# Self-Test: Binding a Tyrosine-Centered Helical Site

A tyrosine stands out on this target, with several side chains of the starting binder gathered around it. The target is the RsbT co-antagonist protein RsbRD N-terminal domain-containing protein from Acidobacteriota, and the binder is an 80-residue minibinder. Every structure and every outcome below is computed; none has been tested in the laboratory.

Target sequence: MIALRLVRLIEEHSDQLSQELLNRFRNSPMTRDMAKVPSHELRERTNEILHNLGDWLLHKREAEVEQRYRTLGVRRASQDVSLSDFCWALVLTKEHIWEFLEGQGLLRGPLELYGEMELLRLLDQFFDHAICYAAEGFEQARADAVASTVNSSRRHGQETRA

Starting binder sequence: SRIERRLARLFEEMREVLERMLARGDVDDDDVAEMERIFAEFEAALLEMLETTRSPPEKRSARRQLRLLRRMIRAFRRAN

Predicted structure:
């Protein structure tokens, strides 16, 4: 990957970026429900991606990305976060990474600029898949909760007849 | 989509030319001509995407790629 220097730069600033993302989620009307996630948990989840970005983009298998984001989707559903706010939080994470790179002013030659475009295309693909997997996990958790409620109501009604 | 496949192919072609120039340590007239063709076709594809897509995220991504491409074109021409 030609853009490895850029990936490393993001990873080296992961603490800063994670804190800025928490502030961004708090201040954006599209992500208000993210306030329902404990601040330390939200920071930890974002930092795990940003600190290990090269691993997630280049080395994790598709099944591992799916597992992580399905699990996260289930978690956000249990925390009463709307699917819309959750998906926007993932979009804003990608946007924040990109805005950080634009602010660095590091690109000078054609090869470095090609590398930045390479990273942009990889980030787009990663977050597109992440959003889809997260939504699938979220929707599955909601369906499971509905099924559990229906079964409990059916059992309760049967018990009271006696 | 058709445009996305064309962009992917052009992006790979661009990498191949850049890597040849790097490996040789020099840029000849054939490299310049090939890179200029790729730049023109890539820019045209991004502009077509901007005109045809109704997806705000796709539009934003295409605008970012266009800005990077134009910076790359300027840097390339300054060097050659």
């Amino acid at each position: 990957m030609i853009a490895l220097r850029l990936v490393r730069l993001i990873e080296e600033h992961s603490d800063q970026l994670s804190q800025e993302l928490l502030n961004r989620f708090r201040n954006s009307p599209m992500t208000r429900d993210m306030a329902k996630v404990p601040s330390h948990e939200l920071r930890e989840r974002t930092n795990e991606i940003l600190h290990n970005l090269g691993d997630w983009l280049l080395h994790k298998r598709e099944a591992e990305v799916e597992q992580r984001y399905r699990t996260l989707g289930v978690r956000r559903a249990s925390q009463d976060v709307s699917l819309s706010d959750f998906c926007w939080a993932l979009v804003l994470t990608k946007e924040h990474i990109w805005e950080f790179l634009e602010g660095q002013g590091l690109l000078r030659g054609p090869l470095e600029l090609y590398g930045e475009m390479e990273l942009l295309r990889l980030l787009d693909q990663f977050f597109d898949h992440a959003i889809c997997y997260a939504a699938e996990g979220f929707e599955q958790a909601r369906a499971d909760a509905v099924a559990s409620t229906v079964n409990s109501s059916r059992r309760h009604g049967q018990e009271t007849r006696a | 989509s058709r445009i996305e496949r064309r962009l992917a192919r052009l992006f790979e072609e661009m990498r191949e030319v850049l890597e040849r120039m790097l490996a040789r340590g020099d840029v000849d007239d054939d490299d310049v001509a090939e890179m200029e063709r790729i730049f023109a076709e890539f820019e045209a594809a991004l502009l077509e995407m901007l005109e045809t897509t109704r997806s705000p995220p796709e539009k934003r991504s295409a605008r970012r790629q266009l800005r990077l491409l134009r910076r790359m074109i300027r840097a390339f021409r300054r060097a050659n």

That tyrosine is the target's Y114. In the starting model, the binder's helix 1 covers it with F11, M14, R15 and L18. Helix 3 runs along a mixed surface: target acids E95 and E102, the nonpolar W98, L113 and M117, and P110 near one end. Helix 2 adds F42 against M117.

Each variant is compared with the template, the best design so far. A variant predicted to be better becomes the new template.

## L7->F

Problem: L7 sits on the binder's helix 1 and makes only marginal contact with the target's R121. The mutation swaps it for a larger, aromatic side chain. Thinking about L7->F for the binder. Worth it?

Solution: Probably not; binding is predicted to fall sharply, and the template stays. The model gives no reliable placement of F7 on the target, so there are no new contacts to compare. The old contact is too slight to explain so large a loss; perhaps the bulkier ring fits poorly where leucine sat.

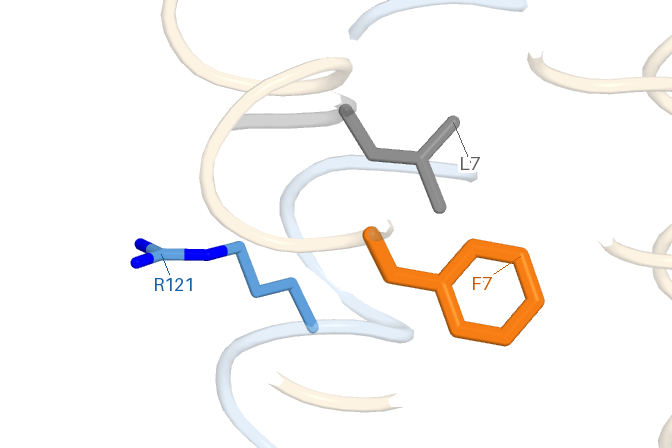
Close-up of L7->F, with the target's R121 drawn. These views use one predicted model apiece and draw its polar contacts as dashes; only those that persist from model to model count as bonds in the text.

## M14->Y + L18->F

Problem: M14 and L18, both on helix 1, pack against the target's Y114. This variant makes both aromatic. Gain, loss or no change?

Solution: Loss, and a large one by prediction. The template is kept. No dependable docked model emerges, so the new contacts are unknown. Two bulky rings may crowd the space beside Y114, but the mutations came together and neither can be blamed alone.

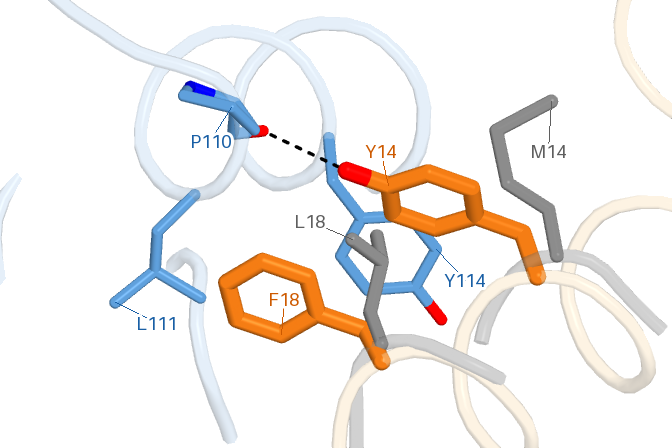
Close-up of M14->Y and L18->F, with the target's P110, L111 and Y114 drawn.

## F11->W

Problem: F11 on helix 1 packs against the target's Y114, M117, E118 and R121, and its backbone hydrogen-bonds to Y114. Tryptophan is also aromatic, but larger. Does F11->W strengthen how the binder holds onto the target?

Solution: No, binding is predicted to get much weaker, and the template is unchanged. The variant has no trustworthy pose from which to read contacts. Since aromatic character is retained, the likelier trouble is size: a pocket filled by phenylalanine may not admit tryptophan.

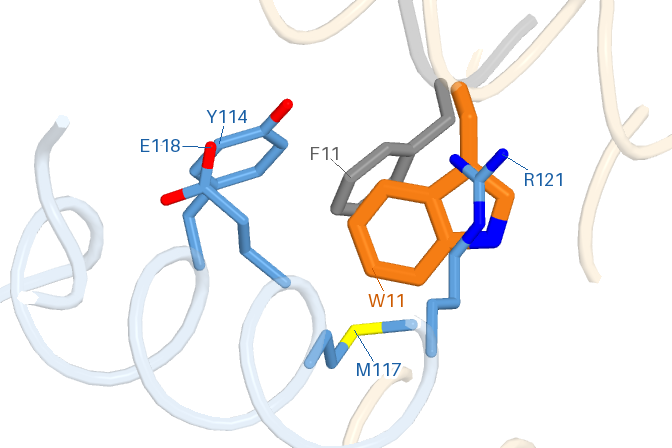
Close-up of F11->W, with the target's Y114, M117, E118 and R121 drawn.

## R15->G + E19->L

Problem: Both positions are on helix 1. R15 packs on the target's Y114, while E19 only grazes I2. The variant removes one side chain and makes the other nonpolar. Would you expect it to help this binder engage the target?

Solution: Yes, it should help: a plain improvement is predicted, and this variant becomes the template. G15 keeps only a trace of contact with Y114, while L19 now packs against I2. Pairing two nonpolar side chains plausibly contributes, though the separate effects are unknown.

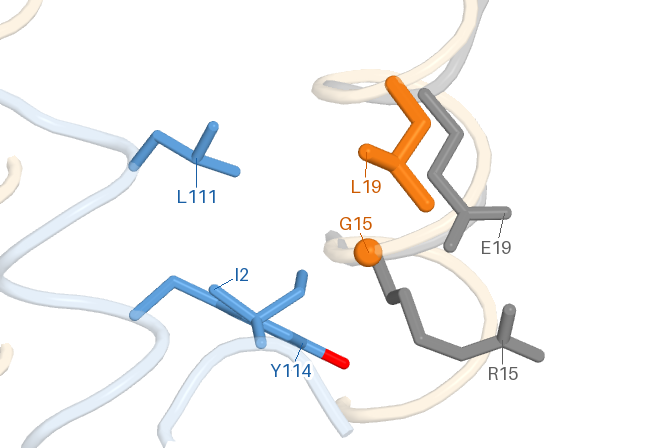
Close-up of R15->G and E19->L, with the target's I2, L111 and Y114 drawn.

## M14->L

Problem: M14 packs on the target's Y114 from helix 1. Leucine is nonpolar too, and of similar size. I need a binder at least as good as the template. Does the M14->L variant clear that bar?

Solution: Yes, it matches it, by prediction; the template is retained. L14 still packs on Y114, and the binder's Q65 gains packing against R121. One nonpolar side chain probably substitutes for another here.

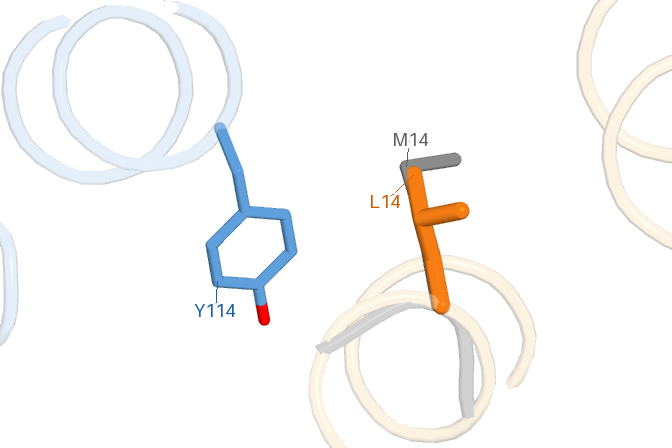
Close-up of M14->L, with the target's Y114 drawn.

## L68->K

Problem: L68 lies on helix 3, packed against the target's W98, E116 and M117. The mutation puts a positive charge there, with an acid close by. Worth it?

Solution: Probably not; a severe drop in binding is predicted, and the template stands. No credible pose survives to show what K68 would touch. A likely reason is that a charged side chain is a poor replacement for leucine against W98 and M117, even with E116 nearby.

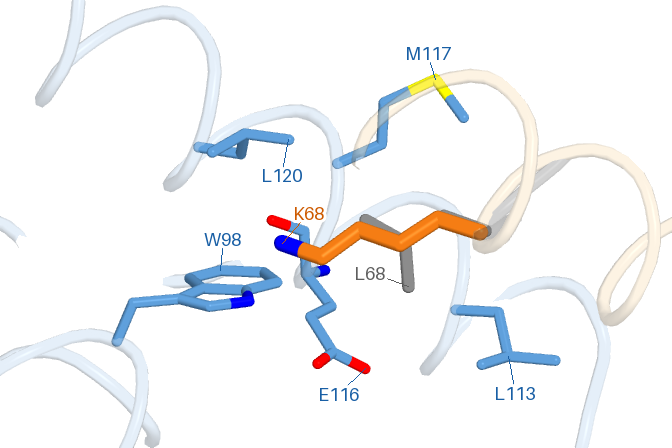
Close-up of L68->K, the variant laid onto the earlier design's pose, with the target's W98, L113, E116, M117 and L120 drawn.

## E12->K

Problem: E12 on helix 1 has only fleeting contact with the target's Y114. The mutation reverses its charge. Gain, loss or no change from E12->K?

Solution: No change is predicted, so the template carries on. K12 makes the same slight contact with Y114, and Q65 picks up packing on R121. The charge probably matters little because this side chain is barely engaged.

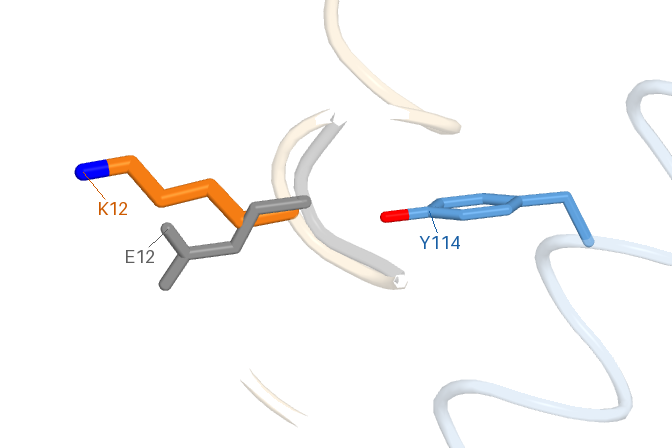
Close-up of E12->K, with the target's Y114 drawn.

## E12->Q + L68->D

Problem: E12, on helix 1, lightly meets the target's Y114. L68, on helix 3, packs on W98, E116 and M117. The variant makes the first neutral and the second negatively charged. Does it strengthen the binder's hold?

Solution: No, binding is predicted to become far weaker, and the template remains. The complex has no reliable model, hence no contacts to list. A negative charge facing nonpolar W98 and M117, close to the acidic E116, is a plausible cause, but this pair does not isolate it.

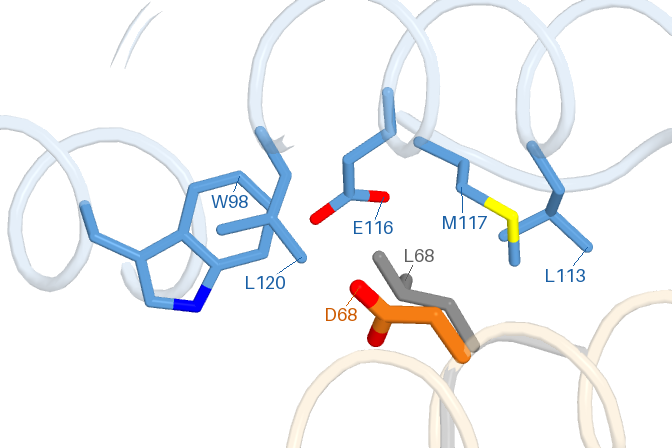
Close-up of L68->D, the variant laid onto the earlier design's pose, with the target's W98, L113, E116, M117 and L120 drawn.

## E4->D

Problem: E4, on helix 1, just reaches the target's R121. Aspartate keeps the negative charge on a shorter side chain. Would you expect E4->D to help this binder engage the target?

Solution: No, engagement seems unaffected in the prediction, and the template is not replaced. D4 has the same faint contact with R121. With so little at stake in this spot, a shorter acid probably changes little.

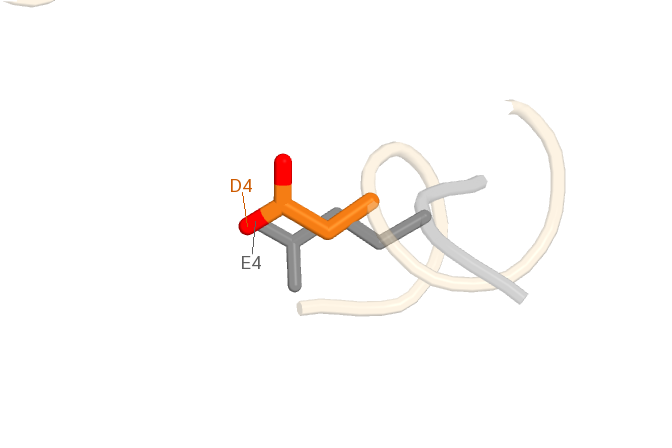
Close-up of E4->D, with no target residue close enough to be drawn.

## R71->L

Problem: R71 on helix 3 packs against the target's L113. The mutation trades a long, charged side chain for a nonpolar one. Does the variant at least equal the template?

Solution: Yes, and surpasses it: a plain gain is predicted, making this the new template. L71 still packs on L113, and Q65 adds packing on R121. Leucine probably suits a leucine neighbor better than a charged side chain does.

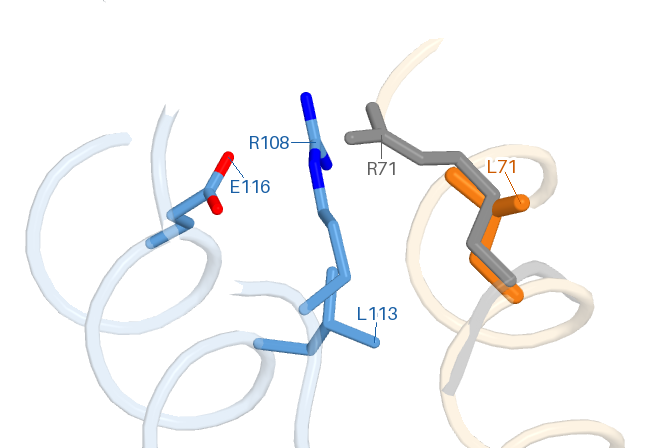
Close-up of R71->L, with the target's R108, L113 and E116 drawn.

## L18->I + M72->V

Problem: L18 on helix 1 packs on the target's Y114; M72 on helix 3 packs on both L113 and Y114. Both replacements stay nonpolar, and valine is smaller than methionine. Worth it?

Solution: Probably not; binding is predicted to fall, and the template holds its place. I18 still packs on Y114, but V72 reaches only L113. R64 gains a salt bridge with E102, while Q65 loses its packing on R121. The shorter valine may leave Y114 less well covered, though the two mutations are not separated.

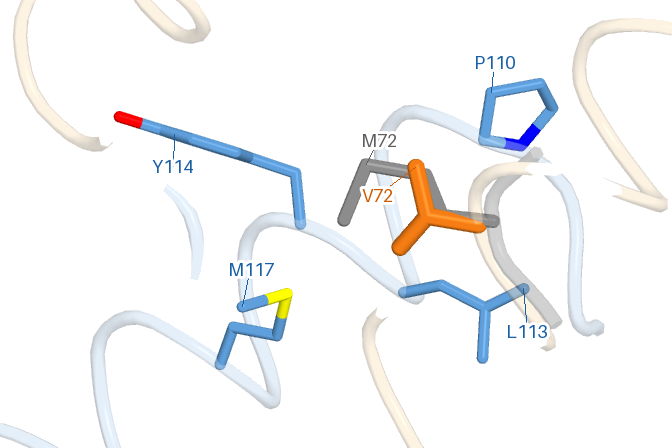
Close-up of M72->V, with the target's P110, L113, Y114 and M117 drawn.

## F11->P + R64->Y

Problem: F11 on helix 1 packs on the target's Y114, M117, E118 and R121, with a backbone hydrogen bond to Y114. R64 on helix 3 forms a salt bridge with E95 and packs on W98 and L120. Gain, loss or no change from altering both?

Solution: Loss, predicted to be large; the template is untouched. P11 packs only on R121. Y64 packs on W98, E102 and L120 and hydrogen-bonds to E116, but has no salt bridge with E95. P57 gains packing on W88, while Q65 loses both its hydrogen bond to R121 and its packing there. Losing the phenylalanine ring and the arginine charge may both hurt; their shares are unknown.

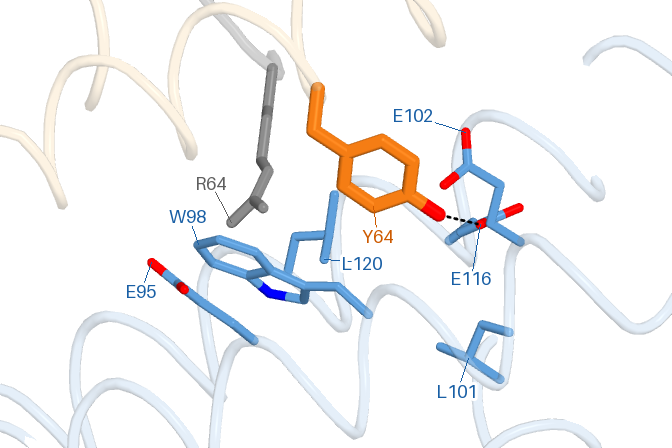
Close-up of R64->Y, with the target's E95, W98, L101, E102, E116 and L120 drawn.

## E4->Q

Problem: E4 on helix 1 makes a minimal contact with the target's R121. Glutamine is similar in size but uncharged. Does E4->Q strengthen binding?

Solution: No, binding is predicted to stay roughly where it was, as does the template. Q4 has no lasting contact with the target. The original contact was probably too weak for its loss to count.

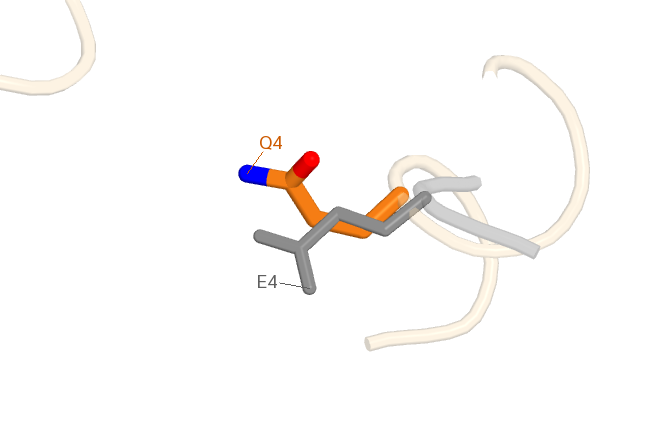
Close-up of E4->Q, with no target residue close enough to be drawn.

## A75->L

Problem: A75 on helix 3 packs its small side chain against the target's P110. Leucine offers more nonpolar surface. Should A75->L help the binder engage?

Solution: No, it should hinder engagement: a plain loss is predicted, and the template survives. L75 packs on both G109 and P110, so the contacts do not explain the result. The larger side chain may be a tight fit, at a cost the contacts don't reveal.

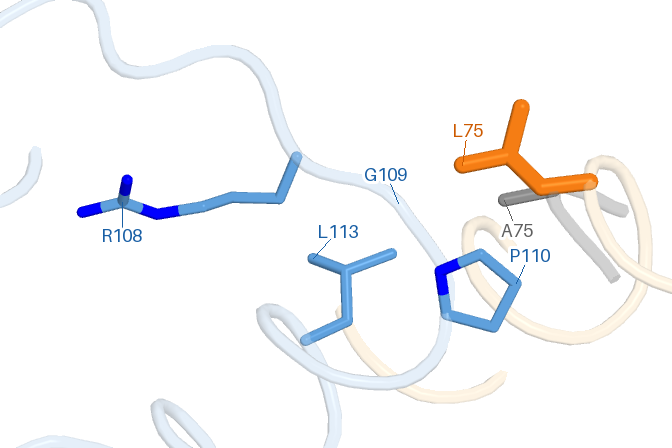
Close-up of A75->L, with the target's R108, G109, P110 and L113 drawn.

## R64->K

Problem: R64 on helix 3 has a salt bridge with the target's E95 and packs on W98 and L120. Lysine keeps the positive charge. Is this variant at least as good as the template?

Solution: Yes, it is predicted to be better, and it takes over as the template. K64 keeps the salt bridge with E95 and the packing on W98 and L120. Retained charge fits with retained binding, but the unchanged contacts do not explain the gain.

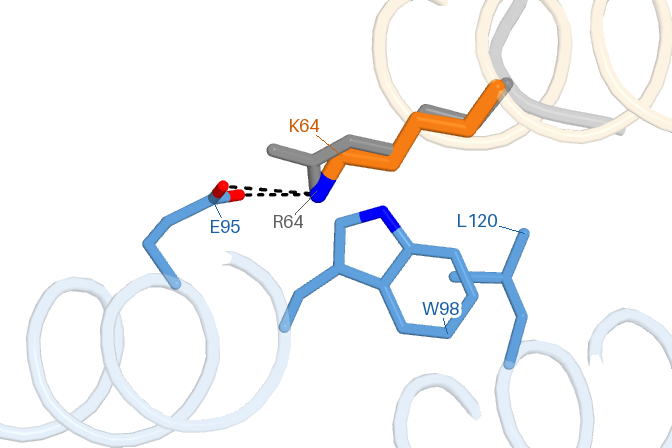
Close-up of R64->K, with the target's E95, W98 and L120 drawn.

## S61->W

Problem: S61 on helix 3 hydrogen-bonds to the target's D124. The mutation replaces a small polar side chain with a large aromatic one. Worth it?

Solution: Probably not; weaker binding is predicted, and the template is kept. W61 packs on L120 and D124 but loses the hydrogen bond. Q65 shifts too: it gives up its hydrogen bond and packing with R121, packs on M117 and L120 instead, and hydrogen-bonds to the backbone of M117. The added bulk probably disturbs a polar arrangement that serine fits.

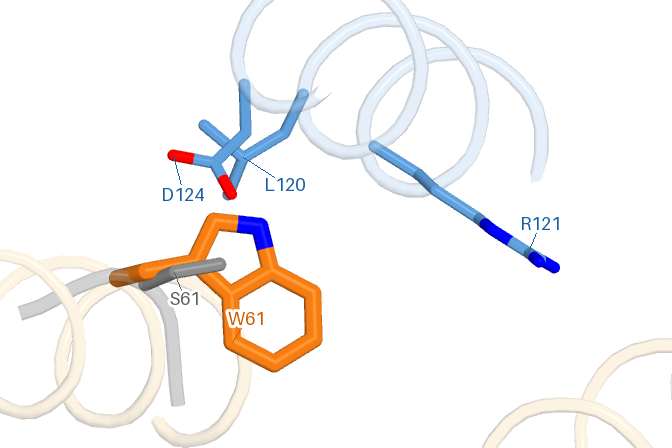
Close-up of S61->W, with the target's L120, R121 and D124 drawn.

## E4->Q + L69->F

Problem: E4 on helix 1 has no steady contact with the target in the current template. L69 on helix 3 lightly touches M117. The variant removes a charge and adds an aromatic ring. Gain, loss or no change?

Solution: Loss, by prediction, so the template stays. Q4 brushes R121 and F69 packs on M117, while P57 gains packing on W88 and V91. Against that, L19 loses I2, K64 loses its salt bridge with E95 and its packing on L120, and R60 ends up near the binder's own R24, a like charge. The lost contacts plausibly outweigh the new ones. E4->Q alone made no difference in an earlier template, which casts suspicion on L69->F without proving it.

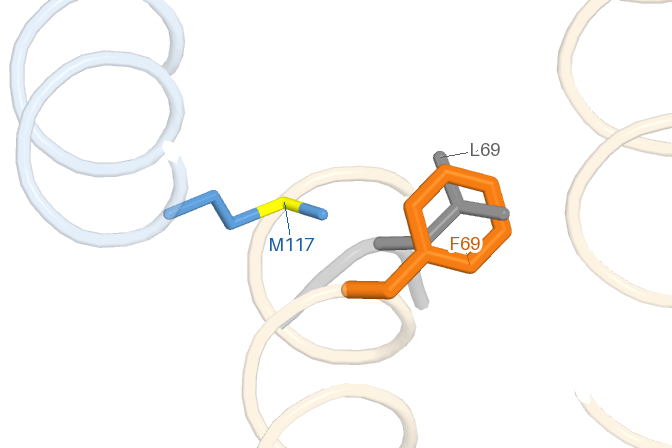
Close-up of L69->F, with the target's M117 drawn.

## The best design

The overall best is the starting design with R15->G, E19->L, R71->L and R64->K. It is predicted to bind far better than the start.

Final binder sequence: SRIERRLARLFEEMGEVLLRMLARGDVDDDDVAEMERIFAEFEAALLEMLETTRSPPEKRSARKQLRLLRLMIRAFRRAN

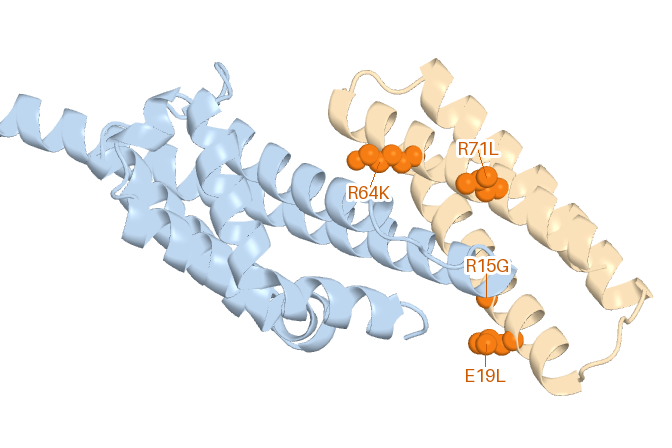
The whole final complex, with the target in pale blue, the binder in pale orange and the side chains that differ from the start as orange spheres.

## What this target wants from a binder

The predictions favor a nonpolar helix 1 face around the target's Y114. Position 11 wants phenylalanine: tryptophan fails alone, and proline fails in a pair. Position 14 accepts methionine or leucine. Leucine at 18 and methionine at 72 are the safe choices, though their replacements were tried only in combinations. Leucine at 19, facing I2, came with a gain shared with glycine at 15.

On helix 3, position 68 wants a nonpolar side chain against W98 and M117; lysine there is predicted to be very damaging, and aspartate failed alongside another mutation. Leucine at 71 suits L113. Position 64 favors a positive charge facing E95, with lysine preferred over arginine. Serine at 61, by D124, and alanine at 75, by P110, are best left small.

Avoid assuming that more contact means better binding: leucine at 75 touches more of the target yet is predicted to do worse. Be wary of added bulk even at the edge, as at position 7. Positions 4 and 12 tolerate the single changes tried, so they offer freedom but little predicted gain.